Mutating an antibody against a DUF1843 protein

The starting design is an antibody Fv: VH: QVQLVQSGAEVKKPGSSVKVSCKASGYTLNFYTIEWVRQAPGQGLEWMGIIRPVWDTVDYNQRFKGRVTITADESTSTAYMELSSLRSEDTAVYYCARSDIGETDAQHLWGQGTLVTVSS VL: DIVMTQTPLSLSVTPGQPASISCRSSQSLVNSYGINRLHWYLQKPGQSPQLLIYEASNRASGVPDRFSGSGSGTDFTLKISRVEAEDVGVYYCMQNLYGLSTFGQGTKLEIK

It sits against a mostly helical surface of a DUF1843 domain-containing protein from a Verrucomicrobiales bacterium: MTDSEQAALTGALQQLGVPANKAHDMAAQLDKRAHQLAEQDGRTHQDALLHLLQLMKTAHDERQQS

Folding the sequences together gives this model.
Amino acid sequence: MTDSEQAALTGALQQLGVPANKAHDMAAQLDKRAHQLAEQDGRTHQDALLHLLQLMKTAHDERQQS
Amino acid sequence: QVQLVQSGAEVKKPGSSVKVSCKASGYTLNFYTIEWVRQAPGQGLEWMGIIRPVWDTVDYNQRFKGRVTITADESTSTAYMELSSLRSEDTAVYYCARSDIGETDAQHLWGQGTLVTVSS
Amino acid sequence: DIVMTQTPLSLSVTPGQPASISCRSSQSLVNSYGINRLHWYLQKPGQSPQLLIYEASNRASGVPDRFSGSGSGTDFTLKISRVEAEDVGVYYCMQNLYGLSTFGQGTKLEIK
Repeated sequence: MTDSEQAALTGALQQLGVPANKAHDMAAQLDKRAHQLAEQDGRTHQDALLHLLQLMKTAHDERQQS
Repeated sequence: QVQLVQSGAEVKKPGSSVKVSCKASGYTLNFYTIEWVRQAPGQGLEWMGIIRPVWDTVDYNQRFKGRVTITADESTSTAYMELSSLRSEDTAVYYCARSDIGETDAQHLWGQGTLVTVSS
Repeated sequence: DIVMTQTPLSLSVTPGQPASISCRSSQSLVNSYGINRLHWYLQKPGQSPQLLIYEASNRASGVPDRFSGSGSGTDFTLKISRVEAEDVGVYYCMQNLYGLSTFGQGTKLEIK
């Protein structure tokens, strides 16, 4: 993951409610989790990453509706 | 293989506190939530609360507000539930349960349970 | 609060016969993405609960295909096409809409 990609992912995570002081490290962990899922499920790393971001968005939005 | 291993059974006096631990063995990443559920003898499951380390948030069942504290230590992959001002009706098996972001949004791994007995 | 009501609270089934358990919620469990936030668990005697069905109809990993879930909104059903001796225990529905969870009362399944 390039520095530019990590910065973009960090910003996306903050938009999904991840605290600013955790978002940079969480971006690296999300990338690692996406790699794990891609191997597990036989999908590309990008597809796994987008799937994870969608799941986090869903969870974030649900908590905002209560 | 990921397992949740809880601390051992406890016998407590009314008015005291208990702190139950829940350690993930084989845990590799921080993209999980931990929930706590209890079961009094012969009774159903009662949800107590959730910690979400990714978002650094905790939510509680309002029934327990003020008596339950849920924390996590990400460096040791361990979650904790502390219940204060214990009463005899708090006698129950306490479970931790975990859900994975990317697998299911429901609890798919459960600890073995911790019996807490509150008696005078 | 979202109230979860299971029926029946107890059932006794001849091995090989089907079983059906109903779960009703006090409000719709469909989130803004169209997903039913309703899940089914089995607690076998002396064991921790285990996930059977998530999001109304998806079988969890390792769950036999004789288990199926259906329903949407406020009314949900768990079916076992052919009950086996290992299926004895207490079945719970659980909702986690809005990130807060509520369990049903449980349905005890016995073999007769």

Numbering is sequential along each chain. Heavy-chain F31 lies against target M26, Q29, L30 and M56, and heavy-chain W55 meets the target loop at G17 and V18. Heavy-chain E74 and E103 pair with target K22 and R33, respectively, while the light chain covers the target from K57 to S66. Every structure and binding outcome here is computed, and none is measured. Each step mutates the incumbent, the best design so far.

Problem 1. In which direction does heavy-chain W55D/light-chain Y33S push predicted binding?

Solution. Sharply downward. The tryptophan hydrogen-bonds to the backbone of target L16, and the tyrosine to target K57 and D61. With both rings replaced by small polar groups, the antibody cannot be placed reliably, and the two effects cannot be separated.

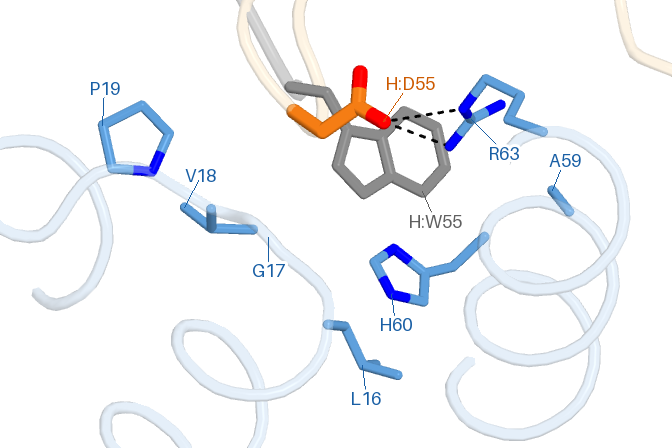
Heavy-chain W55D, old side chain gray and new orange, with target residues including L16, V18 and A59 in blue. Each close-up shows one of several predicted models, with close polar atoms joined by dashes; the description keeps to bonds found in a majority of the models.

Problem 2. What is the expected binding consequence of heavy-chain E103G/light-chain Y98H?

Solution. Essentially none, so the incumbent stays. Glycine gives up the salt bridge to target R33, and histidine keeps target S66 but loses Q65. Neither lost contact appears essential.

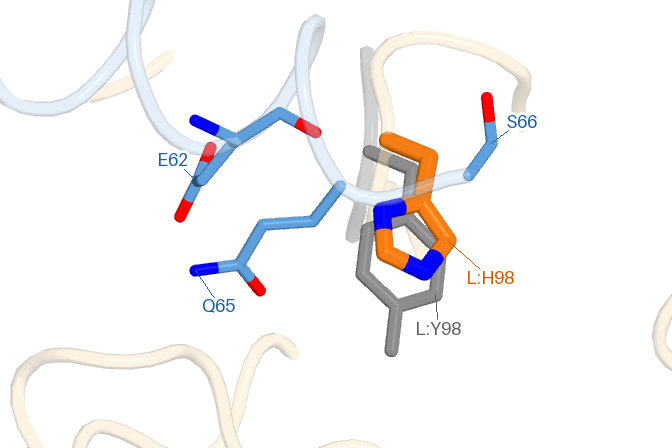
Light-chain Y98H with target E62, Q65 and S66.

Problem 3. Is the interaction likely to be reinforced by heavy-chain W55N?

Solution. No, it is likely to be severely undermined. This mutation alone leaves no dependable binding arrangement. Asparagine can form hydrogen bonds, but probably cannot replace a broad ring spanning target G17, V18, M56, A59 and R63.

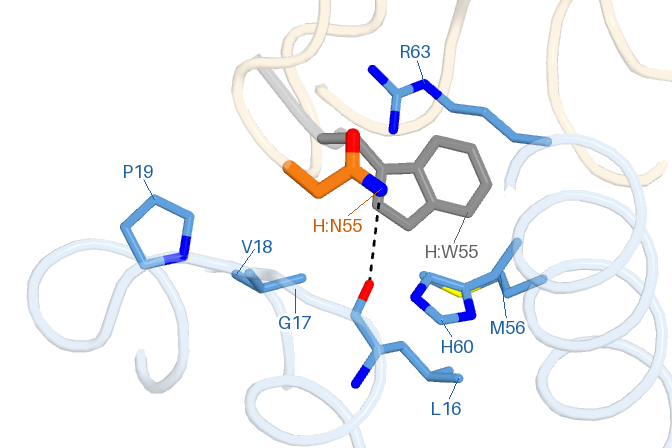
Heavy-chain W55N with target L16, V18, M56 and R63.

Problem 4. Might heavy-chain G102L/D105Y be expected to bind more poorly?

Solution. No; it should bind better, and it becomes the incumbent. Where glycine only grazes the target, leucine rests against L30, R33 and L52. Tyrosine reaches target A59, whereas aspartate has no lasting partner. Burying more nonpolar surface plausibly helps, though neither mutation is tested alone.

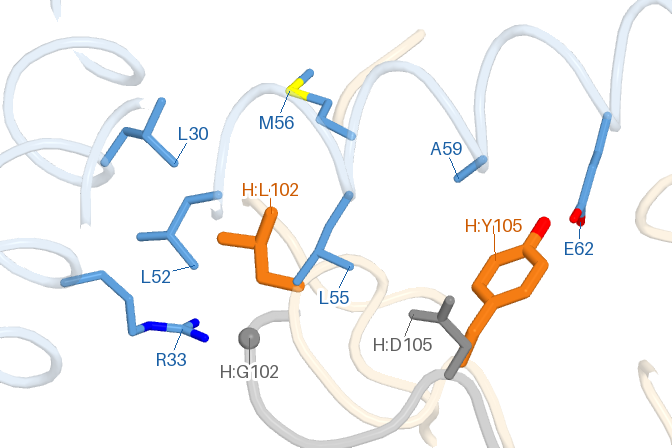
Heavy-chain G102L/D105Y with target L30, R33, L52 and A59.

Problem 5. Which way does heavy-chain E103D/light-chain Y98R move predicted binding?

Solution. Upward, and both mutations are carried forward. Their own contacts explain little: aspartate, like the glutamate here, only brushes the target, and arginine trades packing against target Q65 for glancing contacts. The benefit may be indirect, since heavy-chain T57 now meets target R63 and heavy-chain D59 forms a salt bridge with it.

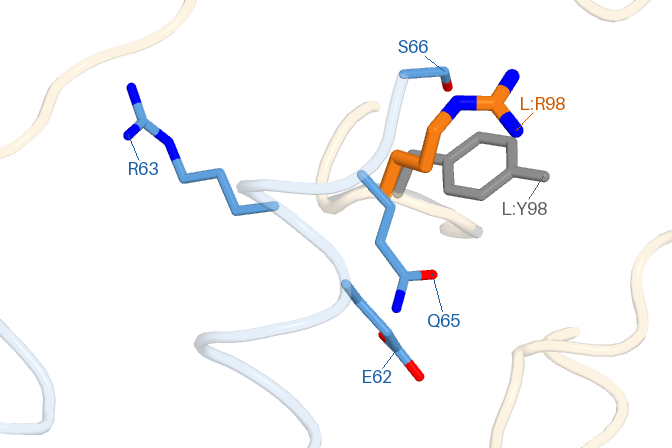
Light-chain Y98R with target E62, R63, Q65 and S66.

Problem 6. How would you summarise the effect of heavy-chain D56Y?

Solution. Predicted binding is greatly reduced. Tyrosine still touches target P19 and K22 but loses the salt bridge to K22, and neighbouring heavy-chain W55 loses target V18. The bulky ring may disturb how this antibody loop sits.

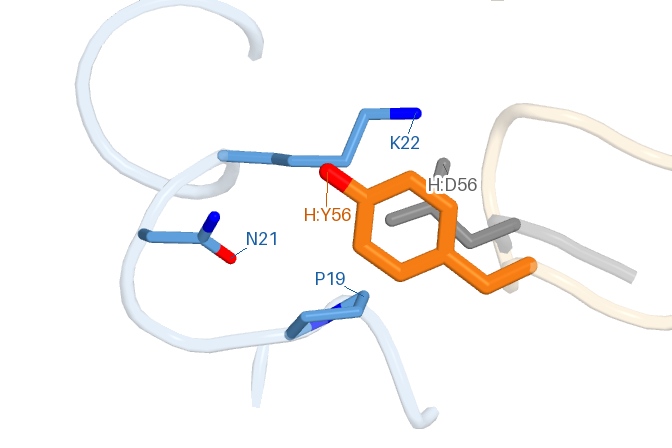
Heavy-chain D56Y with target P19, N21 and K22.

Problem 7. Is light-chain Y33L/R37K likely to strengthen the interaction?

Solution. No, a large loss is predicted. Leucine contacts target Q54, L55 and T58 but cannot supply tyrosine's hydrogen bond to target D61. Lysine, though still positive, loses arginine's salt bridge to target E62. Either loss at this acidic patch could matter.

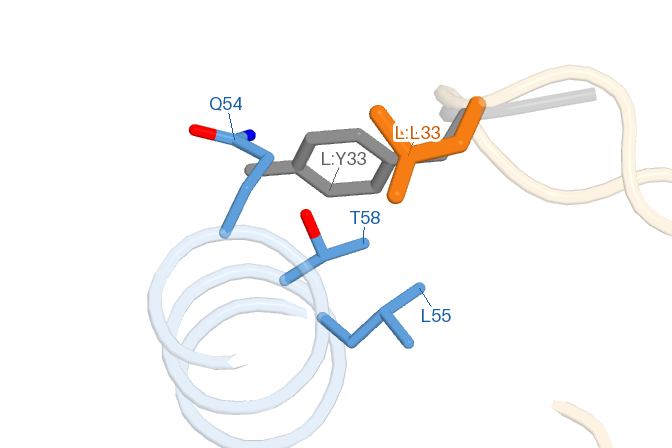
Light-chain Y33L with target Q54, L55 and T58, the old binder overlaid on the new pose.

Problem 8. Should we expect poorer binding from heavy-chain L102W/light-chain R98L?

Solution. Yes, much poorer binding is expected. Tryptophan exchanges target R33 for L55, and the new leucine settles against target E62 and Q65. Salt bridges vanish between heavy-chain D100 and target R33, and between heavy-chain D59 and target R63. The new packing may come at their expense.

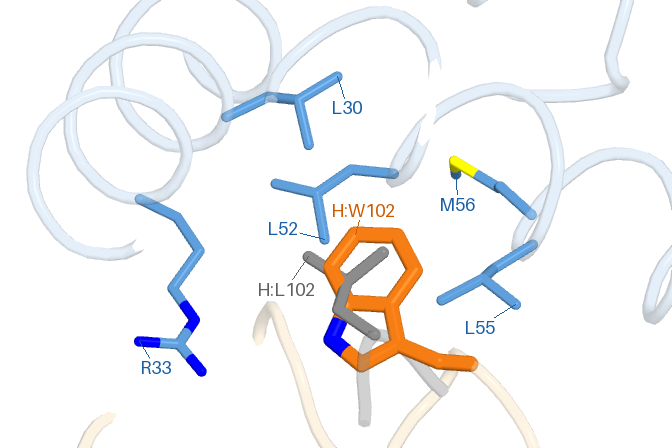
Heavy-chain L102W with target L30, R33, L52, L55 and M56.

Problem 9. In which direction does heavy-chain F31I/D56P push modelled binding?

Solution. Far downward. Isoleucine keeps target M26 and Q29 but lacks phenylalanine's reach to L30 and M56. Proline loses target P19 and K22 and may also constrain the loop's backbone. Either mutation could be responsible.

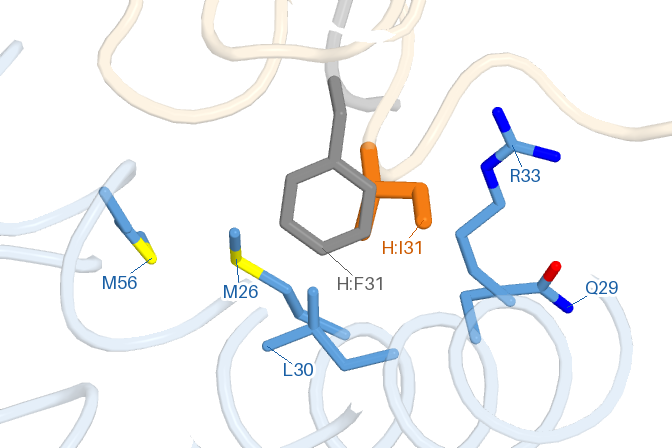
Heavy-chain F31I with target M26, Q29, L30 and M56.

Problem 10. What does heavy-chain D56Y/D59Q mean for binding?

Solution. A large predicted reduction. Tyrosine again loses the salt bridge to target K22, and heavy-chain W55 again loses target V18. Neutral glutamine gives up the bridge to target R63, but D56Y is so costly alone that glutamine's share is unknown.

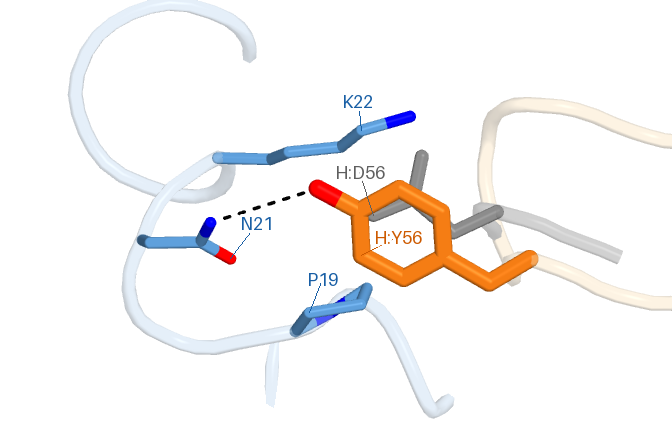
Heavy-chain D56Y beside target P19, N21 and K22.

Problem 11. Is light-chain S32K likely to reinforce the interaction?

Solution. No, it is likely left as is, and the incumbent stays. A hydrogen bond to target Q65 gives way to a salt bridge with target D61, apparently an even trade.

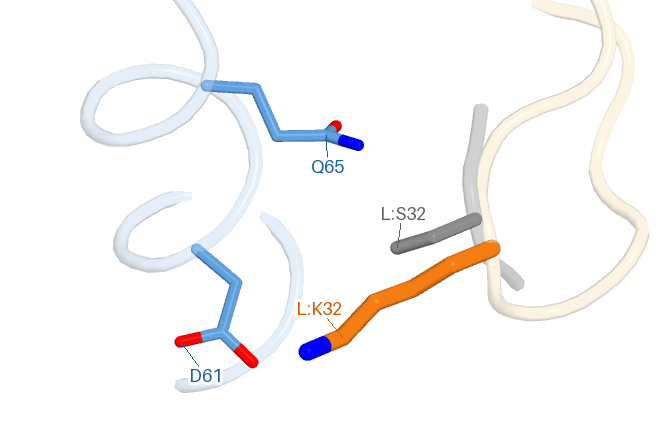
Light-chain S32K with target D61 and Q65.

Problem 12. Might heavy-chain H108D bind more poorly?

Solution. No; it should bind better, and it becomes the incumbent. Neither residue has a persistent target contact, so contacts do not explain the gain. Effects on loop shape or overall charge are only conjectures.

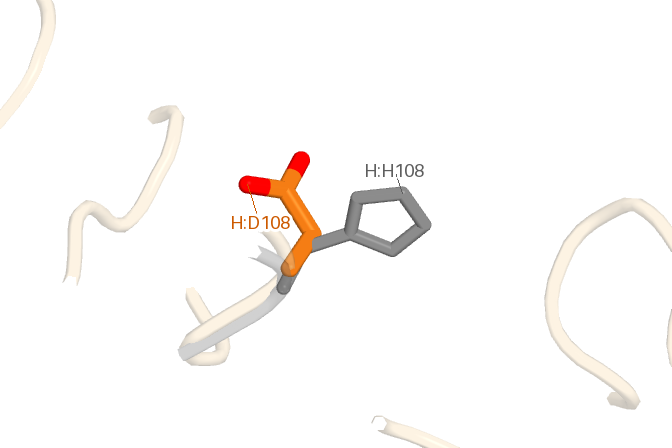
Heavy-chain H108D, with no target residue near enough to draw.

Problem 13. Which way does heavy-chain L102W/D103M shift predicted binding?

Solution. Steeply downward. Tryptophan gains a hydrogen bond to the backbone of target L52 but leaves L30 and R33, while methionine reaches target A59. Heavy-chain F31 loses target M56, and heavy-chain W55 loses target A59 and H60. The larger ring may unsettle the fit, although L102W is not isolated here or in step 8.

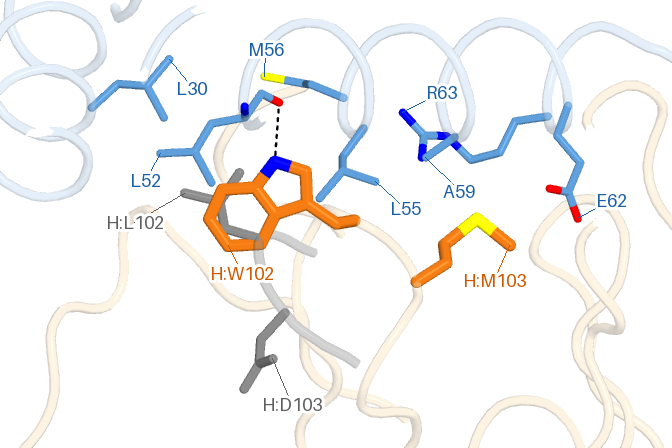
Heavy-chain L102W/D103M with target L30, L52, M56 and A59, the old binder overlaid on the new pose.

Problem 14. What is the binding consequence of heavy-chain D56T/L102P?

Solution. Much weaker binding is predicted. Threonine only skims target P19 and K22. Proline retains target L52 but loses L30, R33 and M56. Reduced packing and a stiffer backbone are plausible causes, with neither mutation singled out.

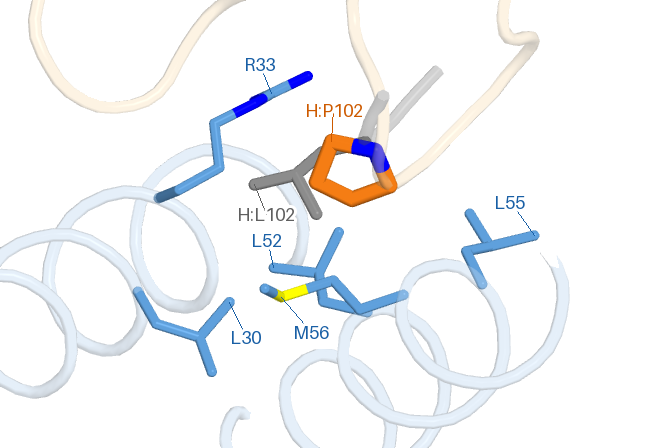
Heavy-chain L102P with target L30, R33, L52 and M56.

Problem 15. Is the interaction likely to be strengthened by light-chain S32N?

Solution. No, it is likely unchanged, and serine stays. Both small polar residues merely brush target Q65 here, which suggests a tolerant position.

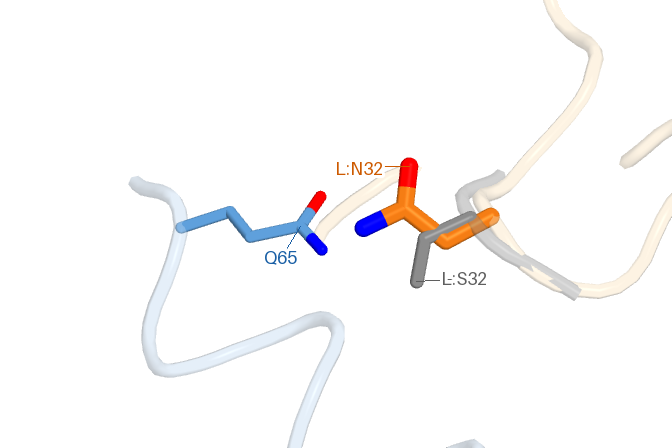
Light-chain S32N with target Q65.

Problem 16. Would you expect heavy-chain D56Q to bind more poorly?

Solution. No; binding should be similar, and the incumbent stays. Glutamine keeps the packing against target P19 and K22 without the salt bridge. Lost charge alone is therefore unlikely to explain step 6; tyrosine's size or shape fits the evidence better.

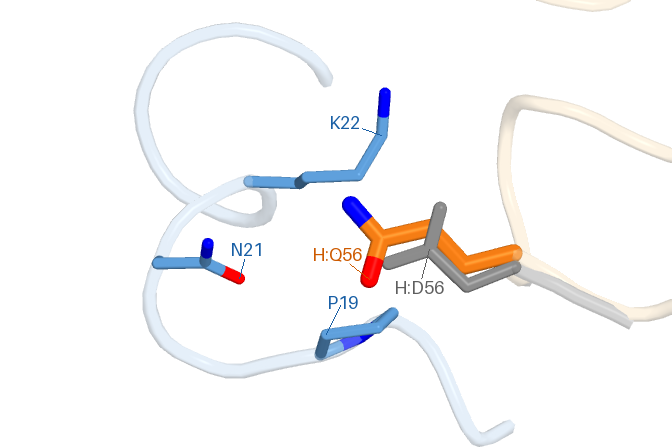
Heavy-chain D56Q with target P19, N21 and K22.

Problem 17. Where does heavy-chain V54I/light-chain R98H push predicted binding?

Solution. Nowhere much, so neither mutation is kept. Isoleucine adds target V18 to valine's contact with M26, while histidine swaps target E62 for Q65. Heavy-chain D56 loses its packing against target K22, so gains and losses may cancel.

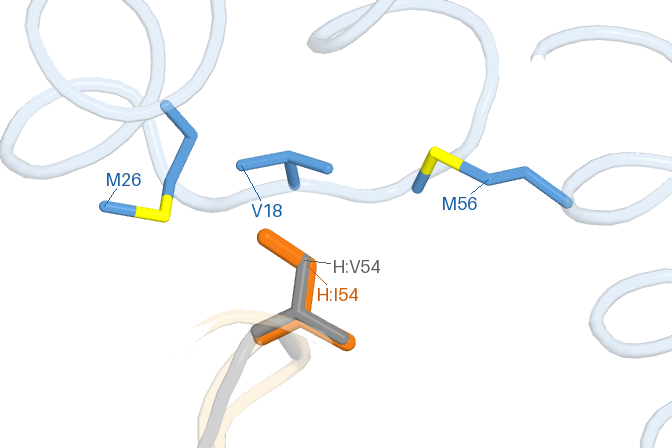
Heavy-chain V54I with target V18, M26 and M56.

Problem 18. How would you sum up heavy-chain W55Q?

Solution. Predicted binding is reduced. Glutamine retains only target G17, losing the hydrogen bond to L16 and packing against V18, M56, A59 and H60. Again, a smaller polar group seems unable to replace the ring.

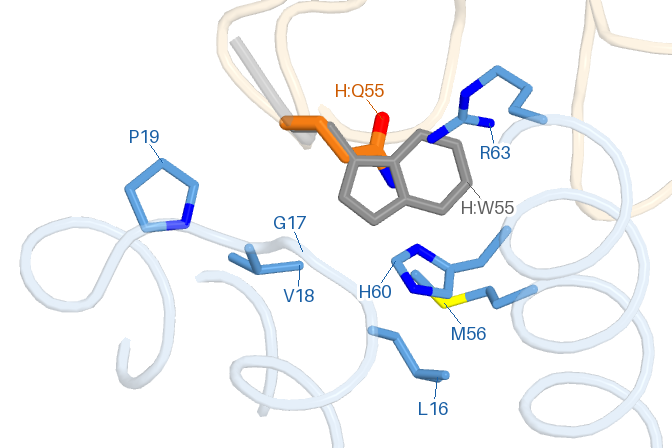
Heavy-chain W55Q with target L16, G17, V18, M56 and H60.

The best design overall is the incumbent from step 12: VH: QVQLVQSGAEVKKPGSSVKVSCKASGYTLNFYTIEWVRQAPGQGLEWMGIIRPVWDTVDYNQRFKGRVTITADESTSTAYMELSSLRSEDTAVYYCARSDILDTYAQDLWGQGTLVTVSS VL: DIVMTQTPLSLSVTPGQPASISCRSSQSLVNSYGINRLHWYLQKPGQSPQLLIYEASNRASGVPDRFSGSGSGTDFTLKISRVEAEDVGVYYCMQNLRGLSTFGQGTKLEIK

It carries heavy-chain G102L/E103D/D105Y/H108D and light-chain Y98R, and is predicted to bind far better than the start.

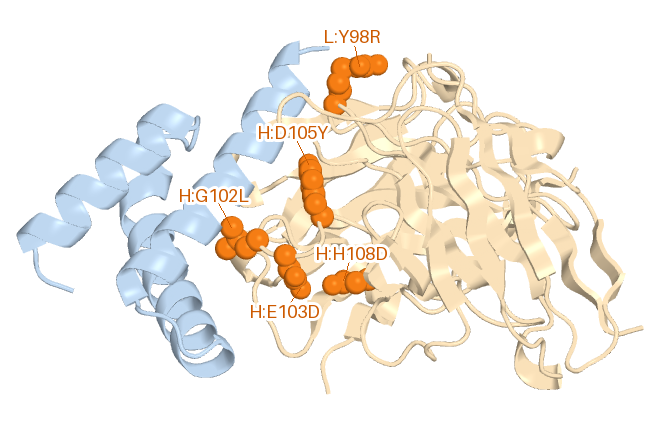
The final complex, target pale blue and binder pale orange, with side chains that differ from the start as orange spheres.

What, then, does this target want? The predictions favor nonpolar packing around target M56: tryptophan at heavy-chain 55 and, on the evidence of paired mutations, phenylalanine at heavy-chain 31 and leucine at heavy-chain 102, accompanied by heavy-chain Y105 against target A59.

Around that core, they favor complementary polar groups. Acidic heavy-chain residues face target K22, R33 and R63, while light-chain Y33 and R37 engage target D61 and E62. Not every salt bridge is needed, since heavy-chain 56 accepts glutamine as well as aspartate. Light-chain 32 tolerates the polar alternatives tried, and heavy-chain D108 is favored without an evident contact.

The predictions argue against small polar residues at heavy-chain 55 and tyrosine at heavy-chain 56. Less directly, they discourage tryptophan or proline at heavy-chain 102, and they disfavor replacing light-chain Y33 and R37 together.